Reading a binder interface one step at a time: a three-helix minibinder on a carboxypeptidase-like regulatory domain

Our target is a carboxypeptidase-like regulatory domain-containing protein, and what we have of it may be just one domain. These binding effects, like the structures behind them, were calculated and never measured. Whether any of these designs really binds is unknown.

The target sequence: MKPLPAYQWLIAVPALIFSTSEIYPGKPAEISGQIIHNETGQRIENAYIYIVSGEEEGLSDKNGRFTITTWQQLPVTLVIEHPRYKKKQVRTTNASEKQLIKLEPKNQ

The binder is a minibinder of 81 residues, built from three helices. The starting design: DEEEDEEDEDEDEAIIRALLAWIREVFLRWSSSPPGPIVKYVLRKVRRALRGLSVRRRVRIRKEVQAFMQEMQEEAEAAAQ

Here is the predicted structure of the unmutated complex.
């Protein structure tokens, strides 16, 4: 009797994946913070935050808060975009420190 | 695109269910957390699966997927101790 296909497939997958480089960290880091207006301190909702390549992404909530989970080694660069504010980049070296990010409005 | 209808929410839920089921199968093949290359492979496949969706939909789906991956890794690490 021939073995079931599903049984064979379970065995083969790990061997194929194992051959790649292993530099990636095993545990993720959680980067969190708050997005506010640079002059008034008003909380900014719906700011789009990401690390390069759009793999780690987030949106700020109604209190301007965000959380991003990344498996990349620190430091990483956060990119913050919002239709009404100038684009900003922030280099993050310490995930345990809450990020306070101030955005400058585009023109009035 | 800021507008969302009920059909998009149903699609997103279906995508989440499929991704979580697949990730569970991948992660359960390891006695502990998968090695870094496996995690990277999973993240790349998720990125491809979400290609073409709006920013808001990608962020919503990815948040669920990454939370699940983190839970699987934490459970595997605890069990290995």
């Amino acid at each position: 009797m021939k073995p079931l296909p599903a049984y064979q497939w379970l065995i083969a997958v790990p061997a194929l994946i194992f051959s790649t480089s292993e530099i990636y960290p095993g545990k993720p880091a959680e980067i969190s913070g708050q997005i506010i207006h640079n002059e008034t301190g008003q909380r900014i909702e719906n700011a789009y935050i990401y690390i390069v390549s759009g793999e780690e992404e987030g949106l700020s909530d109604k209190n301007g808060r965000f959380t991003i989970t990344t498996w990349q080694q620190l430091p990483v660069t956060l990119v913050i975009e919002h239709p009404r504010y100038k684009k900003k980049q922030v280099r993050t070296t310490n995930a345990s420190e809450k990020q306070l990010i101030k955005l400058e409005p585009k023109n009035q | 695109d800021e507008e969302e209808d009920e059909e998009d929410e149903d699609e997103d839920e279906a995508i989440i269910r499929a991704l979580l089921a697949w990730i569970r199968e991948v992660f359960l093949r390891w006695s502990s957390s998968p090695p870094g290359p496996i995690v990277k492979y999973v993240l790349r496949k998720v990125r491809r699966a979400l290609r073409g969706l709006s920013v808001r939909r990608r962020v919503r789906i990815r948040k669920e997927v990454q939370a699940f991956m983190q839970e699987m890794q934490e459970e595997a690490e605890a069990a290995a101790q």

Look first at the site. In the starting model, the target offers an aromatic patch centered on Trp71, with Tyr24 and Pro28 also in contact. Beside it is an acidic stretch, Glu55 and Glu57, and next to that a greasy spot made by Tyr48 and Leu59. The binder meets all this with helices 2 and 3. From helix 2, Val39 and Leu43 rest on Trp71, Lys40 on Tyr24 and Pro37 on Ser21. From helix 3, Val55 covers Tyr48, Val59 covers Glu57, Gly58 and Leu59, and Arg58 and Arg62 form salt bridges with Glu57. Further along, Gln66, Met69 and Gln73 touch Trp71, and Gln70 touches Pro28. This is our first current lead. Each step swaps two residues at once, so keep asking which of the two matters.

Step 1. Change: isoleucine 38 to valine and tyrosine 41 to phenylalanine. Predicted effect on the binder's hold on the target: neither tighter nor looser. Both residues sit on helix 2 without a steady target contact, before or after. Valine is a little smaller and phenylalanine lacks a hydroxyl, but the target probably senses little of either. Glu77 on helix 3 does pick up a salt bridge with the target's Lys27, with no visible benefit. The lead stays as it was.

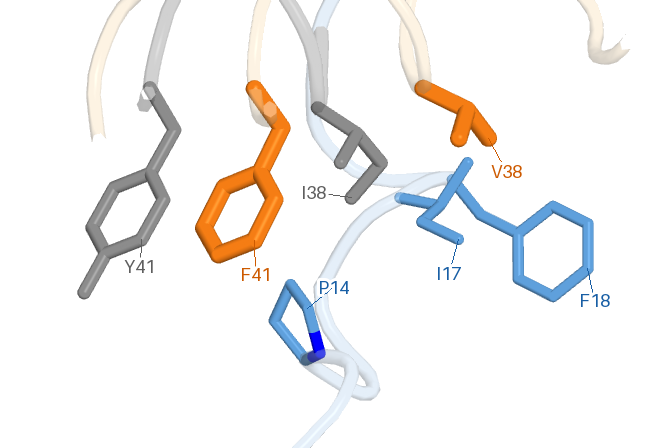
Isoleucine 38 to valine and tyrosine 41 to phenylalanine, with target residues Pro14, Ile17 and Phe18; old side chains are gray, new ones orange and the target's residues blue. Only one of the repeated predictions is pictured each time, with dashes for its possible hydrogen bonds; the text follows the consensus of the predictions, so the two can differ.

Step 2. The variant with tyrosine 41 to tryptophan and valine 55 to tyrosine is predicted to lose affinity. Tyr41 had no steady contact to lose, but Val55, on helix 3, was resting on the target's Tyr48. The model cannot place this variant with confidence, so there are no new contacts to read. Tyrosine is much larger than valine and may not fit in that spot, though the tryptophan could share the blame. We keep the lead we had.

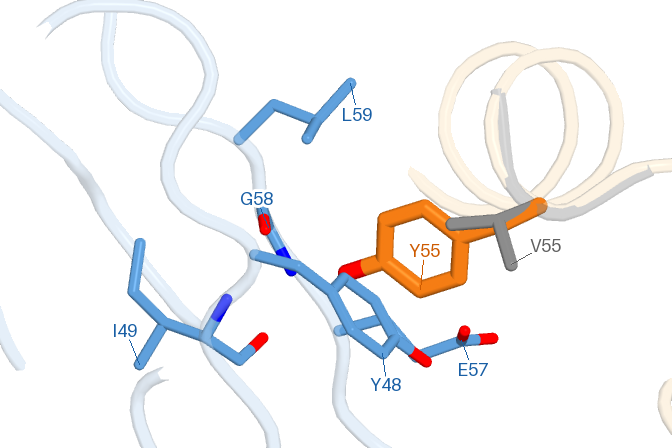
Valine 55 to tyrosine, the variant laid onto the earlier design's pose, with target residues Tyr48, Ile49, Glu57, Gly58 and Leu59.

Step 3. Arginine 29 to histidine with glutamate 77 to aspartate likely leaves complex formation unaffected, by the model's estimate. Position 29, on helix 1, has no steady contact with the target in either version. Position 77, near the end of helix 3, makes only marginal contact with Lys27 both before and after. Aspartate is shorter than glutamate but carries the same negative charge, which fits the lack of change. Neither swap is carried forward.

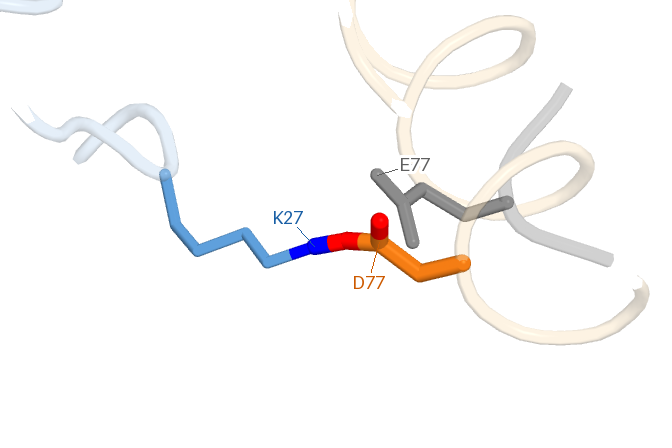
Glutamate 77 to aspartate, with target residue Lys27.

Step 4. After valine 39 to isoleucine and alanine 49 to aspartate, the binder is predicted to hold on to the target more tightly than the current lead does. Residue 39, on helix 2, lies against Trp71 as valine and still does as isoleucine. The extra carbon may offer that aromatic ring a little more greasy surface. Residue 49 has no steady target contact either way, so its share is unknown. Both swaps carry forward, and this is the new current lead.

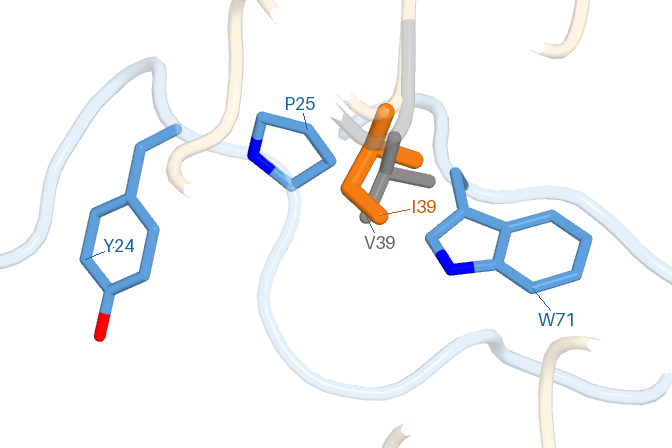
Valine 39 to isoleucine, with target residues Tyr24, Pro25 and Trp71.

Step 5. Change: arginine 47 to methionine and methionine 69 to phenylalanine. Predicted effect on the binder's hold on the target: much looser. In the lead, Arg47 on helix 2 lies over Gly54 and Glu55 and forms a salt bridge with Glu55, while Met69 on helix 3 sits on Trp71. The variant gets no trustworthy placement. Methionine has no charge to offer Glu55, which probably hurts. Phenylalanine is also a different shape against Trp71, and the pair cannot be separated. Both swaps are dropped.

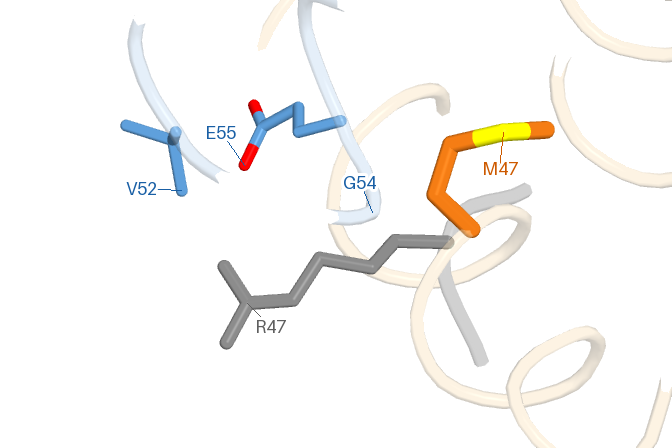
Arginine 47 to methionine, the variant laid onto the earlier design's pose, with target residues Val52, Gly54 and Glu55.

Step 6. The variant with isoleucine 39 to valine and arginine 62 to glutamate is predicted to lose a great deal of affinity. Position 39 simply returns to its starting residue, which had also rested on Trp71. Arg62, on helix 3, is busier: its side chain hydrogen-bonds to the backbone of Gly54 and Glu55, and it pairs with Glu57. Glutamate reverses that charge beside two target acids, so repulsion is a likely cause. The new pose is too uncertain to check. The lead keeps Ile39 and Arg62.

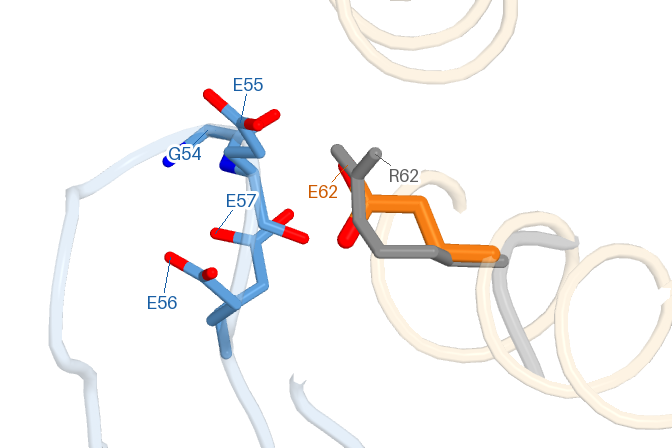
Arginine 62 to glutamate, the variant laid onto the earlier design's pose, with target residues Gly54, Glu55, Glu56 and Glu57.

Step 7. Arginine 47 to lysine with glutamine 70 to alanine likely leaves complex formation unaffected, again as a prediction. Lys47 still lies over Gly54 and Glu55, although the salt bridge with Glu55 no longer appears. Keeping a positive charge there may be enough. On helix 3, Gln70 covered Pro28, whereas Ala70 only grazes Pro28 and Trp71. That thinner contact brings no visible penalty in this pairing. The lead is unchanged.

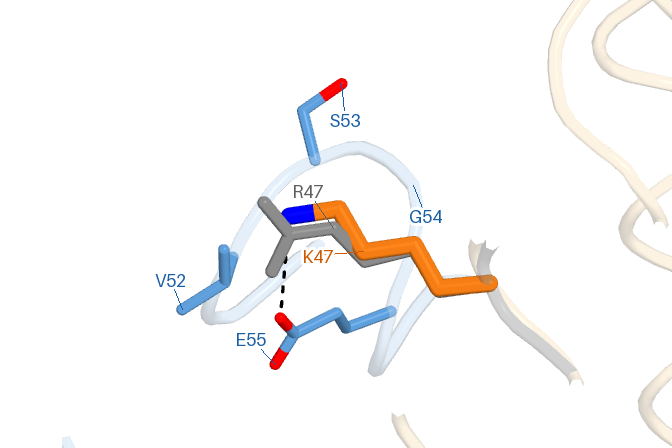
Arginine 47 to lysine, the old binder laid onto the new pose, with target residues Val52, Ser53, Gly54 and Glu55.

Step 8. After arginine 56 to valine and arginine 58 to asparagine, the binder is predicted to hold on to the target far more loosely than the current lead does. Both positions are on helix 3. Arg56 lies along Leu59, and Arg58 both touches Glu57 and forms a salt bridge with it. Asparagine is neutral, so that charge pairing cannot survive, a plausible reason for the drop. Valine is also shorter than arginine, and its part remains open. No reliable pose comes back, and the lead stands.

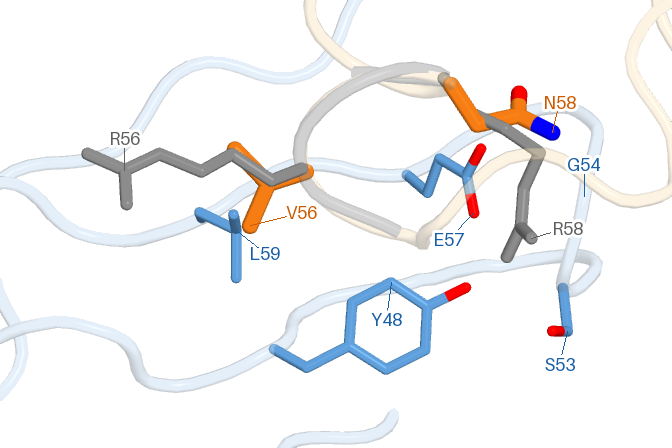
Arginine 56 to valine and arginine 58 to asparagine, the variant laid onto the earlier design's pose, with target residues Tyr48, Ser53, Gly54, Glu57 and Leu59.

Step 9. Change: valine 55 to glutamate and glutamate 77 to serine. Predicted effect on the binder's hold on the target: much looser. In the lead, Val55 touches both Tyr48 and Leu59, while Glu77 has only slight contact with Lys27. The likelier trouble is at 55, where a charged side chain replaces a greasy one on a largely greasy surface. Still, the two arrived together, and the model gives no dependable view of the result. Neither is kept.

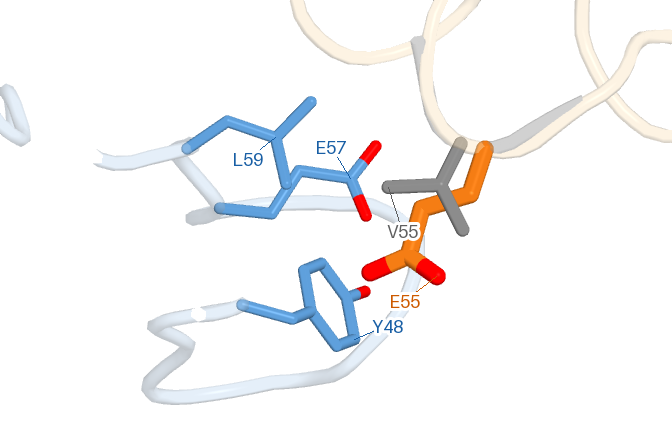
Valine 55 to glutamate, the variant laid onto the earlier design's pose, with target residues Tyr48, Glu57 and Leu59.

Step 10. The variant with arginine 58 to glutamate and glutamine 66 to arginine is predicted to lose a great deal of affinity. Here position 58 goes from pairing with Glu57 to carrying the same charge as Glu57, and like charges repel. Gln66, further along helix 3, rests on Trp71 in the lead. What arginine does there we cannot tell, since the variant's pose is unclear and the swaps came as a pair. We go on with Arg58 and Gln66.

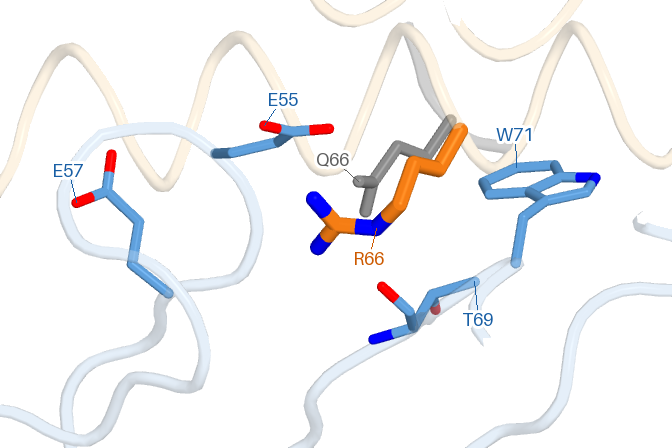
Glutamine 66 to arginine, the variant laid onto the earlier design's pose, with target residues Glu55, Glu57, Thr69 and Trp71.

Step 11. Phenylalanine 27 to methionine with alanine 80 to asparagine likely leaves complex formation unaffected, according to the model. Position 27 is on helix 1 and position 80 is at the far end of helix 3. Neither has a steady target contact in either version, so a flat result is what we would expect. The lead does not change.

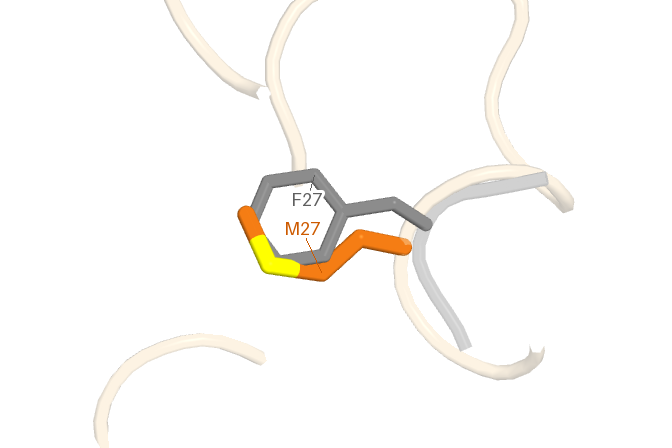
Phenylalanine 27 to methionine, the old binder laid onto the new pose; no target residue is close enough to be drawn.

Step 12. After tryptophan 30 to asparagine and valine 55 to isoleucine, the binder is predicted to hold on to the target more tightly than the current lead does. Ile55 touches the same two residues as Val55 did, Tyr48 and Leu59, and its slightly larger greasy side chain may cover them better. Residue 30, on helix 1, has no steady contact before or after. Arg56 also gains a hydrogen bond with the target's Asn46. The credit cannot be divided, but both swaps join the new current lead.

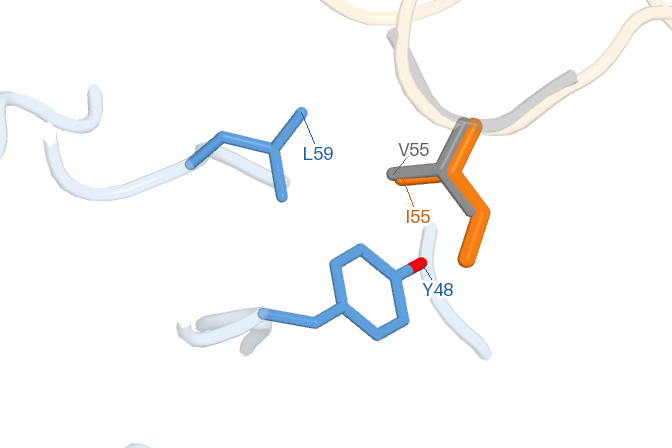
Valine 55 to isoleucine, the old binder laid onto the new pose, with target residues Tyr48 and Leu59.

Step 13. Change: isoleucine 55 to valine and valine 59 to alanine. Predicted effect on the binder's hold on the target: much looser. Valine at 55 served in earlier leads, so it seems an unlikely cause of so large a drop by itself. Val59 lies on Glu57 and Gly58, and alanine has less side chain to cover them. That makes position 59 the stronger suspect, though not a proven one, as no confident placement is available. Ile55 and Val59 stay.

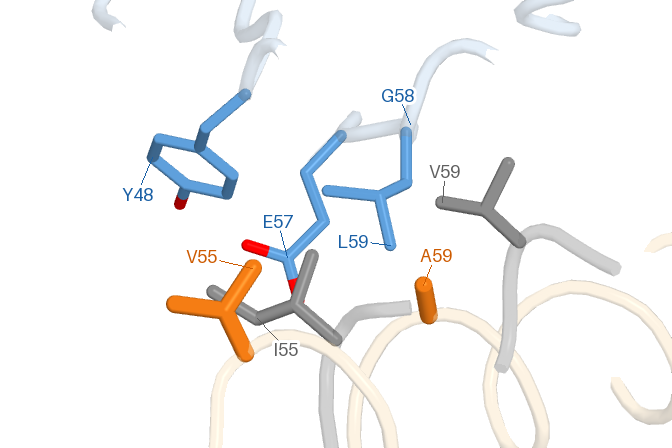
Isoleucine 55 to valine and valine 59 to alanine, with target residues Tyr48, Glu57, Gly58 and Leu59.

Step 14. The variant with glycine 36 to isoleucine and arginine 58 to tyrosine is predicted to lose a great deal of affinity. Gly36, at the start of helix 2, only brushes Tyr24, and isoleucine adds bulk there. Tyrosine at 58 is large but normally uncharged, so it cannot replace arginine's salt bridge with Glu57. Either change could do harm, and the uncertain pose does not settle it. The lead is kept.

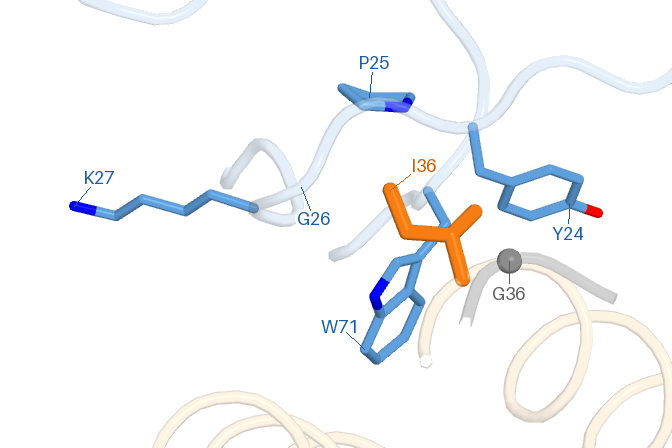
Glycine 36 to isoleucine, the variant laid onto the earlier design's pose, with target residues Tyr24, Pro25, Gly26, Lys27 and Trp71.

Step 15. Leucine 43 to asparagine with arginine 58 to leucine likely disfavors complex formation, and the predicted loss is large. Leu43, on helix 2, lies against Trp71, where asparagine would put a polar group in place of a greasy one. Leucine at 58 has no charge for Glu57. Both losses make sense, but with no firm pose we cannot weigh one against the other. Neither swap goes forward.

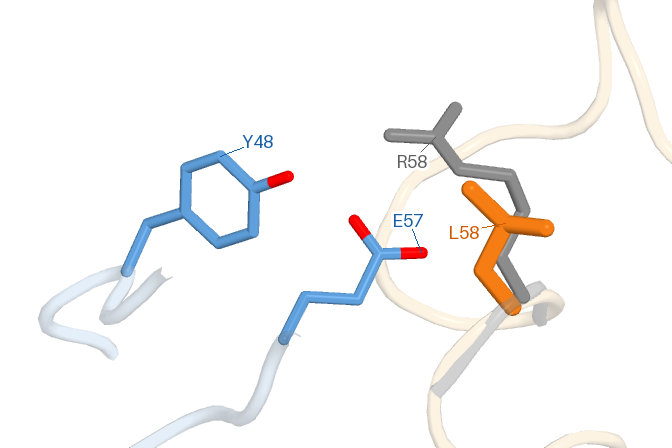
Arginine 58 to leucine, the variant laid onto the earlier design's pose, with target residues Tyr48 and Glu57.

Step 16. After lysine 40 to arginine and arginine 62 to lysine, the binder is predicted to hold on to the target more tightly than the current lead does. Lys62 keeps the salt bridge with Glu57, and its side chain hydrogen-bonds to the backbone of Gly54 and Glu55. The preserved positive charge probably explains why the swap is tolerated. Lys40 rested on Tyr24, while Arg40 makes only slight contact with Thr20. The whole pose shifts, and Pro37 now meets Phe18. The contacts do not say why this comes out ahead. Both swaps are carried forward.

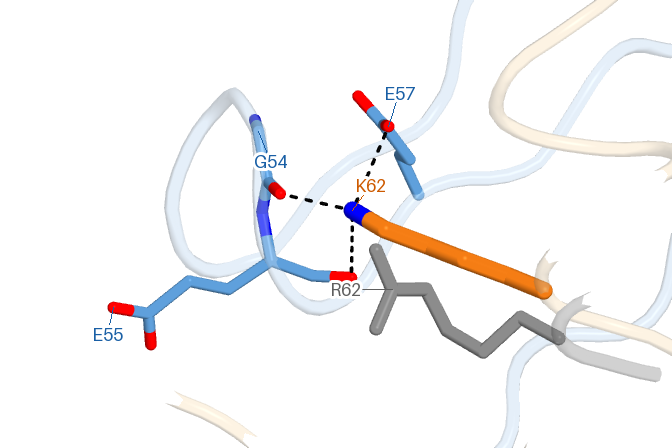
Arginine 62 to lysine, with target residues Gly54, Glu55 and Glu57.

That last lead is the overall best, and it is predicted to bind far better than the starting design. It differs at six positions: Asn30, Ile39, Arg40, Asp49, Ile55 and Lys62. In its modelled pose, which is a confident one, Asn30 also touches the target's Leu16.

The final design: DEEEDEEDEDEDEAIIRALLAWIREVFLRNSSSPPGPIIRYVLRKVRRDLRGLSIRRRVRIKKEVQAFMQEMQEEAEAAAQ

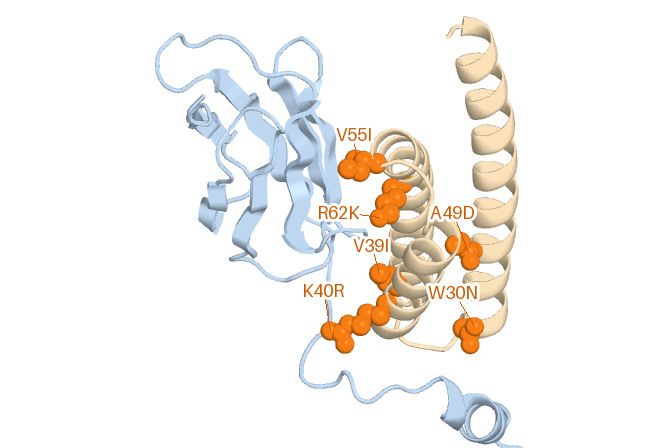
The whole final complex, with the target in pale blue, the binder in pale orange, and the side chains that differ from the start as orange spheres.

So what does this target want from a binder? The predictions favor positive charge facing Glu55 and Glu57. Position 58 is the most consistent case: asparagine, glutamate, tyrosine and leucine all came with large predicted losses, each beside a different partner swap, so arginine is the one to keep. Position 62 accepts arginine or lysine, and glutamate there is best avoided. Position 47 also takes either basic residue, while methionine appeared in a pair that failed badly.

Against Tyr48 and Leu59, position 55 favors a mid-sized greasy side chain, isoleucine or valine, over tyrosine or glutamate. Valine at 59 looks worth keeping. Around Trp71, the predictions favor isoleucine at 39 and leucine at 43, with Gln66 and Met69 left alone, though evidence for the last three comes only from mixed pairs. Gln73, which hydrogen-bonds to Trp71 and to the backbone of Gly26, was never varied. Position 70 is more forgiving, and so are several positions that do not touch the target. Because every step moved two residues, single swaps would be the natural way to test these lessons.